# Side-chain replacements in a nanobody against a DUF4251 protein

The surface this nanobody covers is made of one side of a helix, the strands beside it and neighbouring loops, and it mixes acidic side chains with nonpolar ones. It belongs to a DUF4251 domain-containing protein from Christiangramia aestuarii. All structures and outcomes here are computed rather than measured, and each effect reflects how a modelled interface is rated.

Target sequence: MYRSRFQNFIFKYIFFLSGLLLLNSCGGSKNNMEQEDFNELSQLVESGKFEIENTWAIPLGGGNINLIGNPNSIEIMGDSVEVYLPYFGVRQSGGSYDGEAGIKLKDKIRNLKVDEDPTKGKIDFKFETSQNTENLNFIISLYSNNKARTQVISSQRTSISYDGIISKLEKN

Starting nanobody: QVQLVETGGGLVQPGGSLRLSCTASGFTFEFYIMTWYRQAPGKQRELVAVIGPFFGRTNYTDSVRGRFTISRDNTKNMVYLQMNSLKPEDTAVYYCNVQEPSSWGQGTQVTVSS

Computed backbone of the complex, before any changes:
């Protein structure tokens, strides 16, 4: 059992629990609850260990597709990303008959840009990655209510967006 | 390989100041929370200060709050600990740490003594 991992885990939970106790205040202001929700989102993003599971795929040509009941994810673990997303749209180049139709990759994140806007309760999380010869730009907008909007811009396929939920990644 | 190297420790009188530095390599430094810990003789290693990678957020253990300042320079892969108003109870080996990938430096000795 890793002592330093266990101590860091306890530290994170103690800090998180302190924030939750403030939410139990009777007659608390609306601004205090919104601030605590954004602080929790910010801590989750800064932990570098989170996932997004999407409930809608939103292809460029329209025709939103419900993804409930279908496994999909974007998993961030430090400088690493693992993506399993269904794709709907037009492939303009590349690909093969026995290749993956969706977006399925495990790669290093490149060119990470992270910006917060506390007044809008929003964090932008942007990075580049690749799948074989296909370059992918991920533009993820995260909100205090844990909603996530992800736009994927591809070098080979038309752009697609996804609506989903960010949560803590429980993998080791 | 992940490497963390602490420097800047030494002997200082009570009320004095020291600045510790930690040089990081072998990982994508700007993505990760960085932490200072300390261990006094015969005691468990304890958290001193933590700094996030993106938004400049910091936190401190109560015994150093207002006296110590953690900072980082993502362009130089460095973490700093400015220690002011030093007390004999601050005497310890100070360690720089990254949680994932988990790594520790060798530590630097700070001795506060009259």
């Amino acid at each position: 059992m890793y002592r330093s991992r266990f101590q860091n885990f306890i530290f994170k939970y103690i800090f998180f629990l302190s924030g939750l106790l403030l939410l139990n205040s009777c007659g608390g202001s609306k601004n205090n609850m919104e601030q605590e929700d954004f602080n929790e989102l910010s801590q989750l993003v800064e932990s570098g260990k989170f996932e997004i599971e999407n409930t809608w795929a939103i292809p460029l040509g329209g025709g939103n597709i419900n993804l409930i009941g279908n496994p999909n994810s974007i998993e961030i673990m430090g400088d690493s990303v693992e993506v399993y997303l269904p794709y709907f749209g037009v492939r303009q180049s590349g690909g093969s008959y026995d290749g993956e139709a969706g977006i399925k990759l495990k790669d290093k994140i490149r060119n990470l840009k992270v910006d917060e806007d506390p007044t809008k309760g929003k964090i932008d999380f942007k990075f580049e990655t690749s799948q074989n010869t296909e370059n992918l730009n991920f533009i993820i907008s995260l909100y205090s209510n844990n909603k996530a909007r992800t736009q994927v811009i591809s070098s080979q396929r038309t752009s697609i967006s996804y609506d989903g939920i960010i949560s803590k990644l429980e993998k080791n | 390989q992940v490497q963390l190297v602490e420097t800047g420790g030494g002997l200082v009188q009570p009320g004095g100041s020291l600045r510790l530095s930690c040089t990081a390599s072998g990982f994508t430094f700007e993505f990760y929370i960085m932490t200072w810990y300390r261990q006094a003789p015969g005691k468990q290693r304890e958290l001193v200060a933590v700094i996030g990678p993106f938004f400049g957020r910091t936190n401190y253990t109560d015994s150093v709050r207002g006296r110590f300042t953690i900072s980082r320079d993502n362009t130089k892969n460095m973490v700093y600990l400015q220690m002011n108003s030093l007390k004999p109870e601050d005497t310890a080996v100070y360690y720089c740490n990254v949680q994932e990938p988990s790594s520790w430096g060798q530590g630097t000795q700070v001795t506060v003594s009259s």

Numbering runs sequentially along each chain, without an antibody scheme. At the start, the binder's CDR1 loop meets the target around Asp79, while CDR2 lies across helix residue Glu46 and reaches the strand carrying Val114. Each step makes one replacement in the incumbent, the best design so far.

## Step 1: G52R

Q: What happens when Gly52 in the binder's CDR2 becomes arginine?

A: G52R is predicted to destabilize the complex greatly. Gly52 only grazes the target's Glu46, and with arginine the binder has no reliable placement. Opposite charges might attract, but there is probably too little room here for so long a side chain.

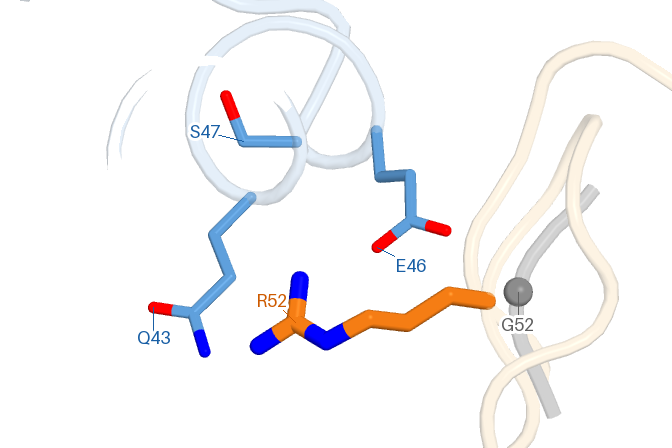
G52R near target Gln43, Glu46 and Ser47, with the old residue gray, the new one orange and the target's residues blue. In every panel, a dashed line is a polar contact in that particular model; the text follows the consensus of the predictions, so the two can differ.

## Step 2: F55N

Q: How does asparagine compare with the binder's Phe55 in CDR2?

A: F55N scores far below the incumbent. Phe55 rests against the target's Ser42, Glu46, Val114, Asp115, Glu116 and Ile123, and makes a backbone hydrogen bond to Glu46. The variant cannot be placed with confidence, plausibly because a small polar amide cannot cover this patch between helix and strands.

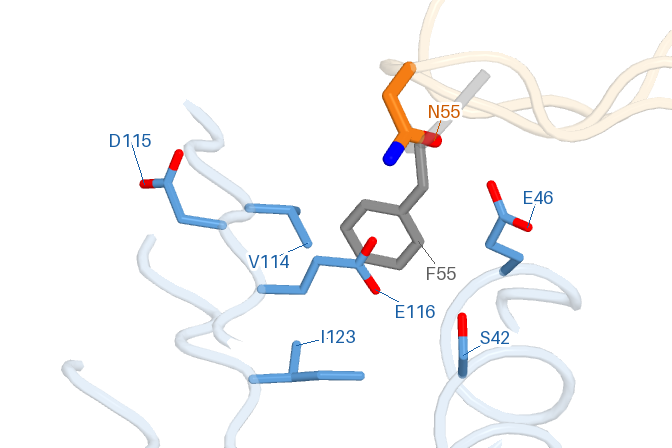
F55N laid onto the earlier design's pose, among target Ser42, Glu46, Val114, Glu116 and Ile123.

## Step 3: R57D

Q: What does reversing the charge at binder position 57 do?

A: Computed binding goes down sharply with R57D. Arg57, in CDR2, hydrogen-bonds to the target's Ser42 and forms a salt bridge with Glu116. The aspartate variant yields no dependable model. A negative charge near Glu116 and Glu46 would probably be repelled.

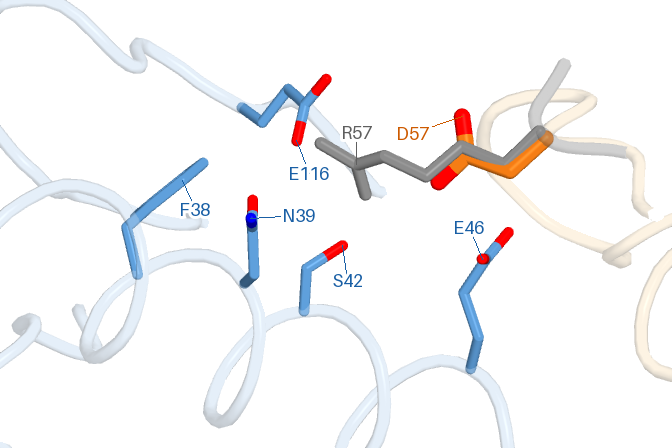
R57D laid onto the earlier design's pose, near target Ser42, Glu46 and Glu116.

## Step 4: F54L

Q: How does leucine fare in place of Phe54 in the binder's CDR2?

A: F54L comes out far behind in the prediction. Phe54 lies against the target's Val45, Glu46, Leu112 and Val114, with a backbone hydrogen bond to Glu46. With leucine, the binder's position becomes uncertain. Both side chains are hydrophobic, so the size and flat shape of the ring may be what counts.

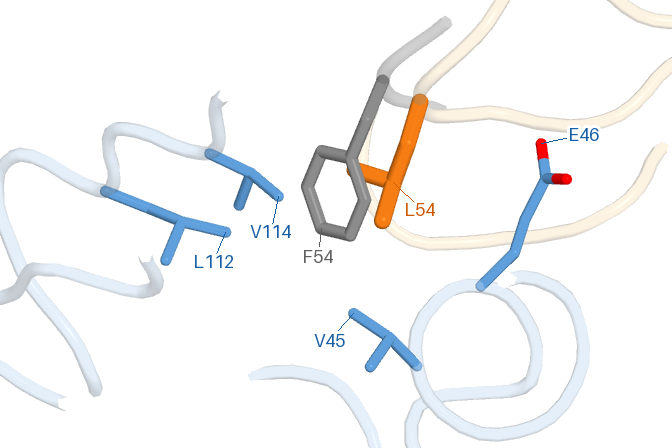
F54L among target Val45, Glu46, Leu112 and Val114.

## Step 5: F54Y

Q: How does tyrosine fare at the same position?

A: F54Y is predicted to stabilize the complex, and the variant becomes the incumbent. Tyr54 keeps the partners of Phe54 and the backbone bond to the target's Glu46. The binder settles into a different position, and its Phe55 now also touches the target's Val45. The added hydroxyl shows no hydrogen bond to the target, so the benefit may come from this reseating with the ring preserved.

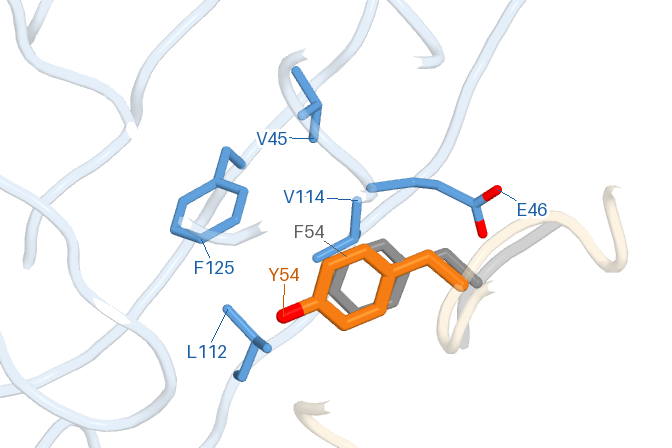
F54Y among target Val45, Glu46, Leu112, Val114 and Phe125.

## Step 6: F55D

Q: What follows from putting aspartate at binder position 55?

A: F55D is predicted to be very harmful. Phe55 covers the target's Val45, Val114 and Ile123 as well as Ser42, Glu46 and Glu116, whereas the variant finds no convincing placement. Aspartate likely gives up the nonpolar cover and brings a negative charge between the glutamates.

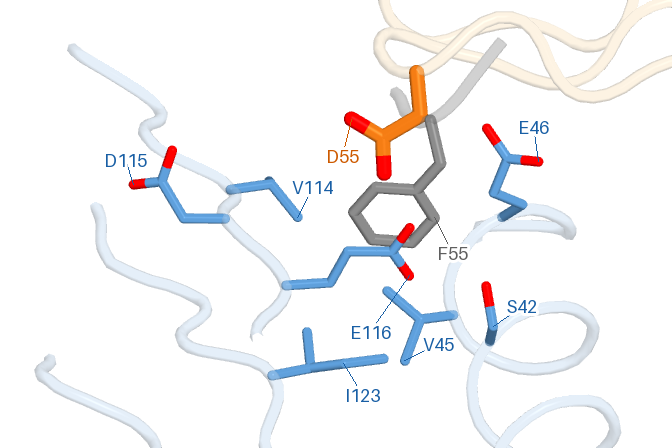
F55D laid onto the earlier design's pose, among target Val45, Glu46, Val114, Glu116 and Ile123.

## Step 7: R57N

Q: What is the effect of a neutral amide in place of the binder's Arg57?

A: R57N scores below the incumbent. Like arginine, Asn57 hydrogen-bonds to the target's Ser42 and touches Glu46. It adds a backbone hydrogen bond to Glu46, but the salt bridge with Glu116 is gone. The order of arginine, then asparagine, then aspartate suggests that this acidic neighbourhood prefers a positive charge.

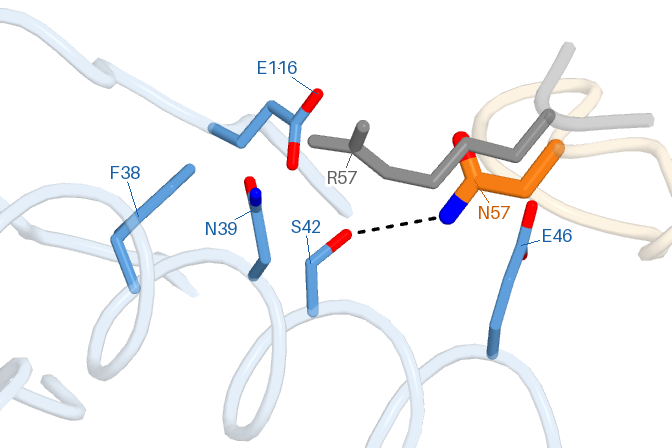
R57N near target Ser42, Glu46 and Glu116.

## Step 8: F55Y

Q: What does adding a hydroxyl to the binder's Phe55 do?

A: F55Y is predicted to destabilize the complex severely. The phenylalanine ring sits among the target's Val45, Val114, Ile123 and the surrounding glutamates, and with tyrosine no trustworthy arrangement emerges. Perhaps the tip of the rigid ring has no room for a hydroxyl. The replacement that helps at position 54 does not transfer next door.

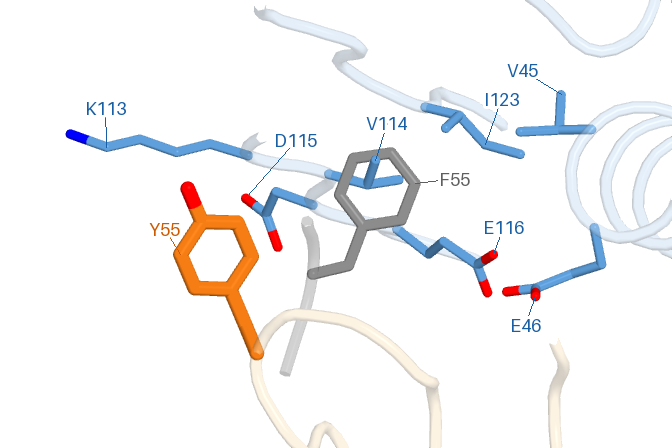
F55Y among target Val45, Glu46, Val114, Glu116 and Ile123.

## Step 9: F31L

Q: How does leucine compare with Phe31 in the binder's CDR1?

A: With F31L, computed binding drops steeply. Phe31 spans the target's loop residues Gly78, Asp79, Ile109 and Leu112. The leucine variant has no well-defined position on the target, perhaps because its smaller side chain cannot bridge these loops.

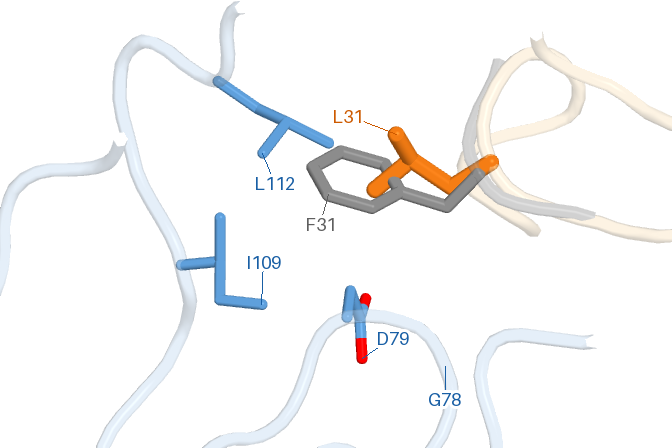
F31L among target Gly78, Asp79, Ile109 and Leu112.

## Step 10: T28N

Q: What happens when the binder's Thr28 in CDR1 becomes asparagine?

A: T28N comes out ahead in the prediction and is carried forward alongside F54Y. Thr28 hydrogen-bonds to the target's Asp79. Asn28 keeps such a bond and also nestles against that residue, as the binder's Tyr32 now does too. An amide is a good donor for a carboxylate, and it seems to allow a closer fit around this loop.

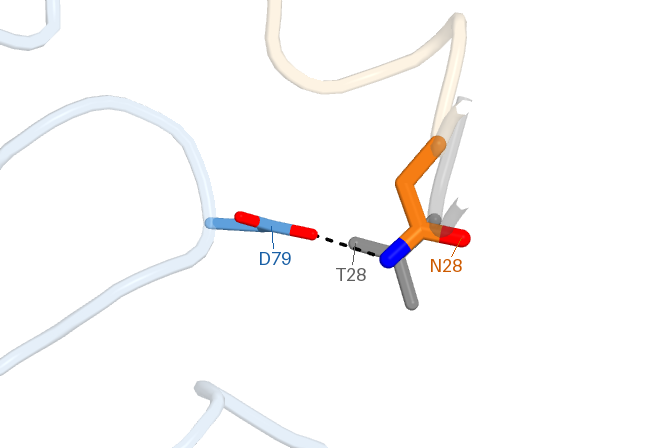
T28N beside target Asp79.

## Step 11: F31I

Q: What does isoleucine do at binder position 31?

A: F31I scores far below the incumbent. Ile31 still touches the target's Gly78 and Asp79 but loses Ile109 and Leu112. The binder moves, Asn28 lets go of Asp79, and Tyr32 loses its hydrogen bond to the Asp79 backbone. Together with leucine, this suggests that the ring's reach holds CDR1 where its polar bonds can form.

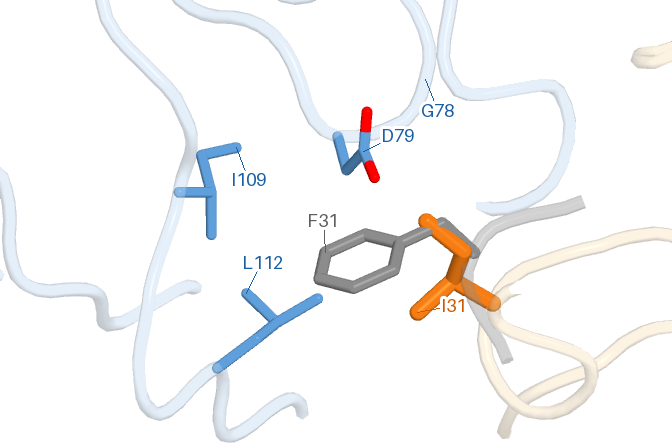
F31I among target Gly78, Asp79, Ile109 and Leu112.

## Step 12: N59H

Q: How does histidine fare in place of Asn59 in the binder's CDR2?

A: N59H is predicted to be highly harmful. Neither asparagine nor histidine makes a lasting contact with the target here, yet the binder is repositioned. The contacts do not explain this result.

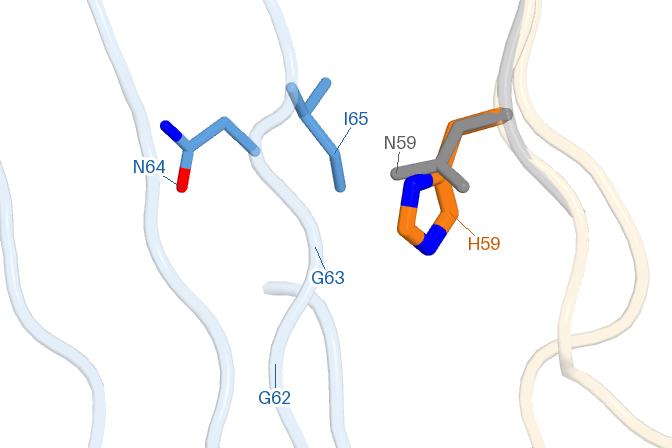
N59H with target Gly62, Gly63, Asn64 and Ile65, the old binder laid onto the new pose.

## Step 13: I33P

Q: What follows from replacing the binder's Ile33 in CDR1 with proline?

A: Computed binding goes up with I33P, which joins F54Y and T28N in the incumbent. Both isoleucine and proline lean on the target's Ser47. The difference appears at the binder's Tyr54, which regains a contact with Val45 that had lapsed and also reaches Phe125. Proline is compact and restricts the backbone, which may help the neighbouring CDR2 seat itself.

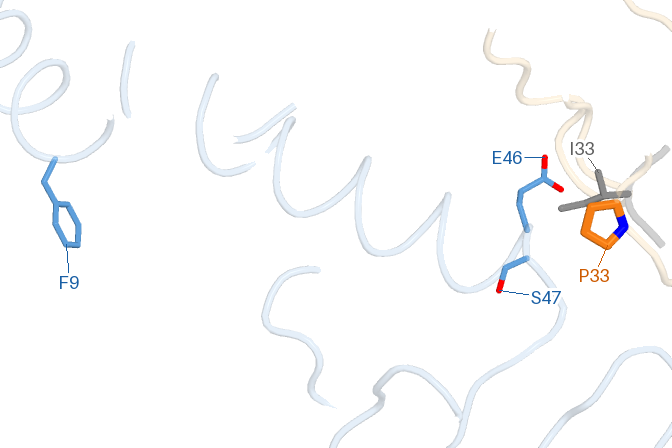
I33P with target Phe9, Glu46 and Ser47.

## Step 14: F55R

Q: How does arginine compare with phenylalanine at binder position 55?

A: F55R comes out behind in the prediction. Arg55 keeps the backbone bond to the target's Glu46 and touches Glu46, Val114 and Glu116, but loses Val45, Asp115 and Ile123. Elsewhere, the binder's Tyr54 picks up Gly48, its Arg57 trades the Ser42 bond for Gln43 and the Asn39 backbone, and its Tyr32 loses the bond to the Asp79 backbone. A long, flexible, positive side chain may partly stand in for the ring among these acids, which would explain a milder loss than with asparagine, aspartate or tyrosine.

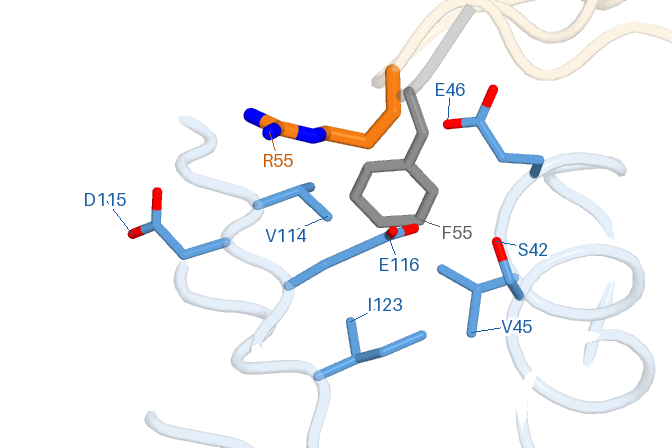
F55R among target Val45, Glu46, Val114, Asp115, Glu116 and Ile123.

## Step 15: Q99Y

Q: What is the effect of tyrosine in place of Gln99 in the binder's CDR3?

A: Q99Y is predicted to be harmless, scoring about level with the incumbent, and is not kept. Gln99 has no persistent partner on the target, while Tyr99 rests against Lys49. An extra contact need not bring a predicted gain.

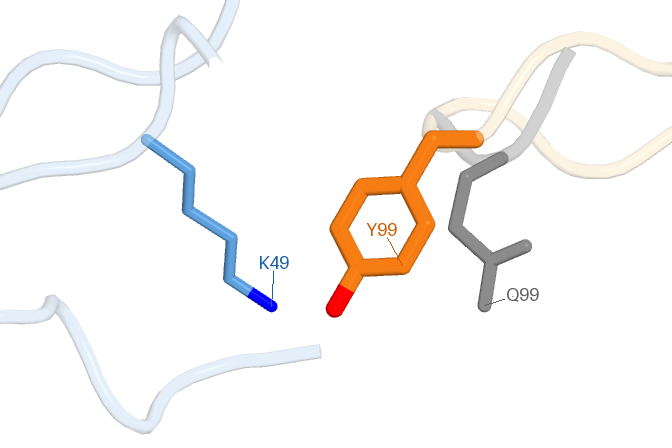
Q99Y beside target Lys49.

## The final design: T28N, I33P and F54Y

The best design overall carries these three replacements. It scores far above the starting nanobody, and its interface is predicted with confidence.

Final nanobody: QVQLVETGGGLVQPGGSLRLSCTASGFNFEFYPMTWYRQAPGKQRELVAVIGPYFGRTNYTDSVRGRFTISRDNTKNMVYLQMNSLKPEDTAVYYCNVQEPSSWGQGTQVTVSS

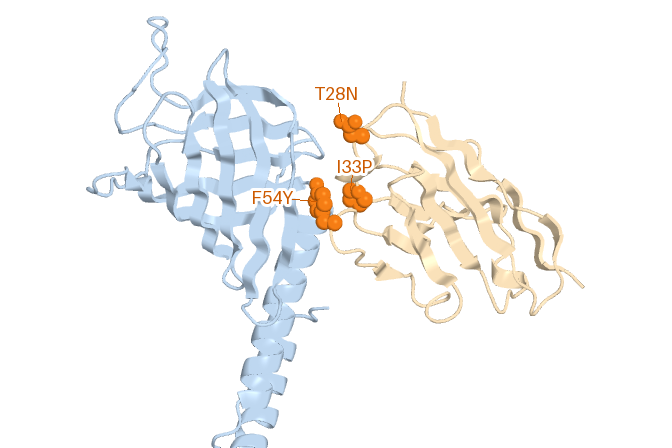
The final complex, with the target pale blue, the binder pale orange and the side chains that differ from the start as orange spheres.

## What this target wants from a binder

The predictions favor aromatic rings at binder positions 31, 54 and 55. Phe31 bridges the target's Gly78, Asp79, Ile109 and Leu112. Tyrosine does best at 54, against Val45, Leu112, Val114 and Phe125, while phenylalanine beats every alternative tried at 55, against Val45, Val114 and Ile123.

Around these rings, the target's acids call for hydrogen-bond donors. The binder's Asn28 and Tyr32 hold Asp79, and positions 54 to 57 make backbone hydrogen bonds with Glu46. Arginine is preferred at 57, although in the final model it bonds to Asn39 and Ser42 and no longer forms the Glu116 salt bridge. Proline is favored at 33, beside the target's Ser47. The binder's Glu100 pairs with Lys49 and touches Met77, but its contribution is untested.

The predictions argue against aliphatic substitutes for the rings at 31 and 54, negative charge at 55 or 57, and even an added hydroxyl at 55. They also favor keeping Gly52 over arginine and Asn59 over histidine, although neither residue has much direct contact with the target.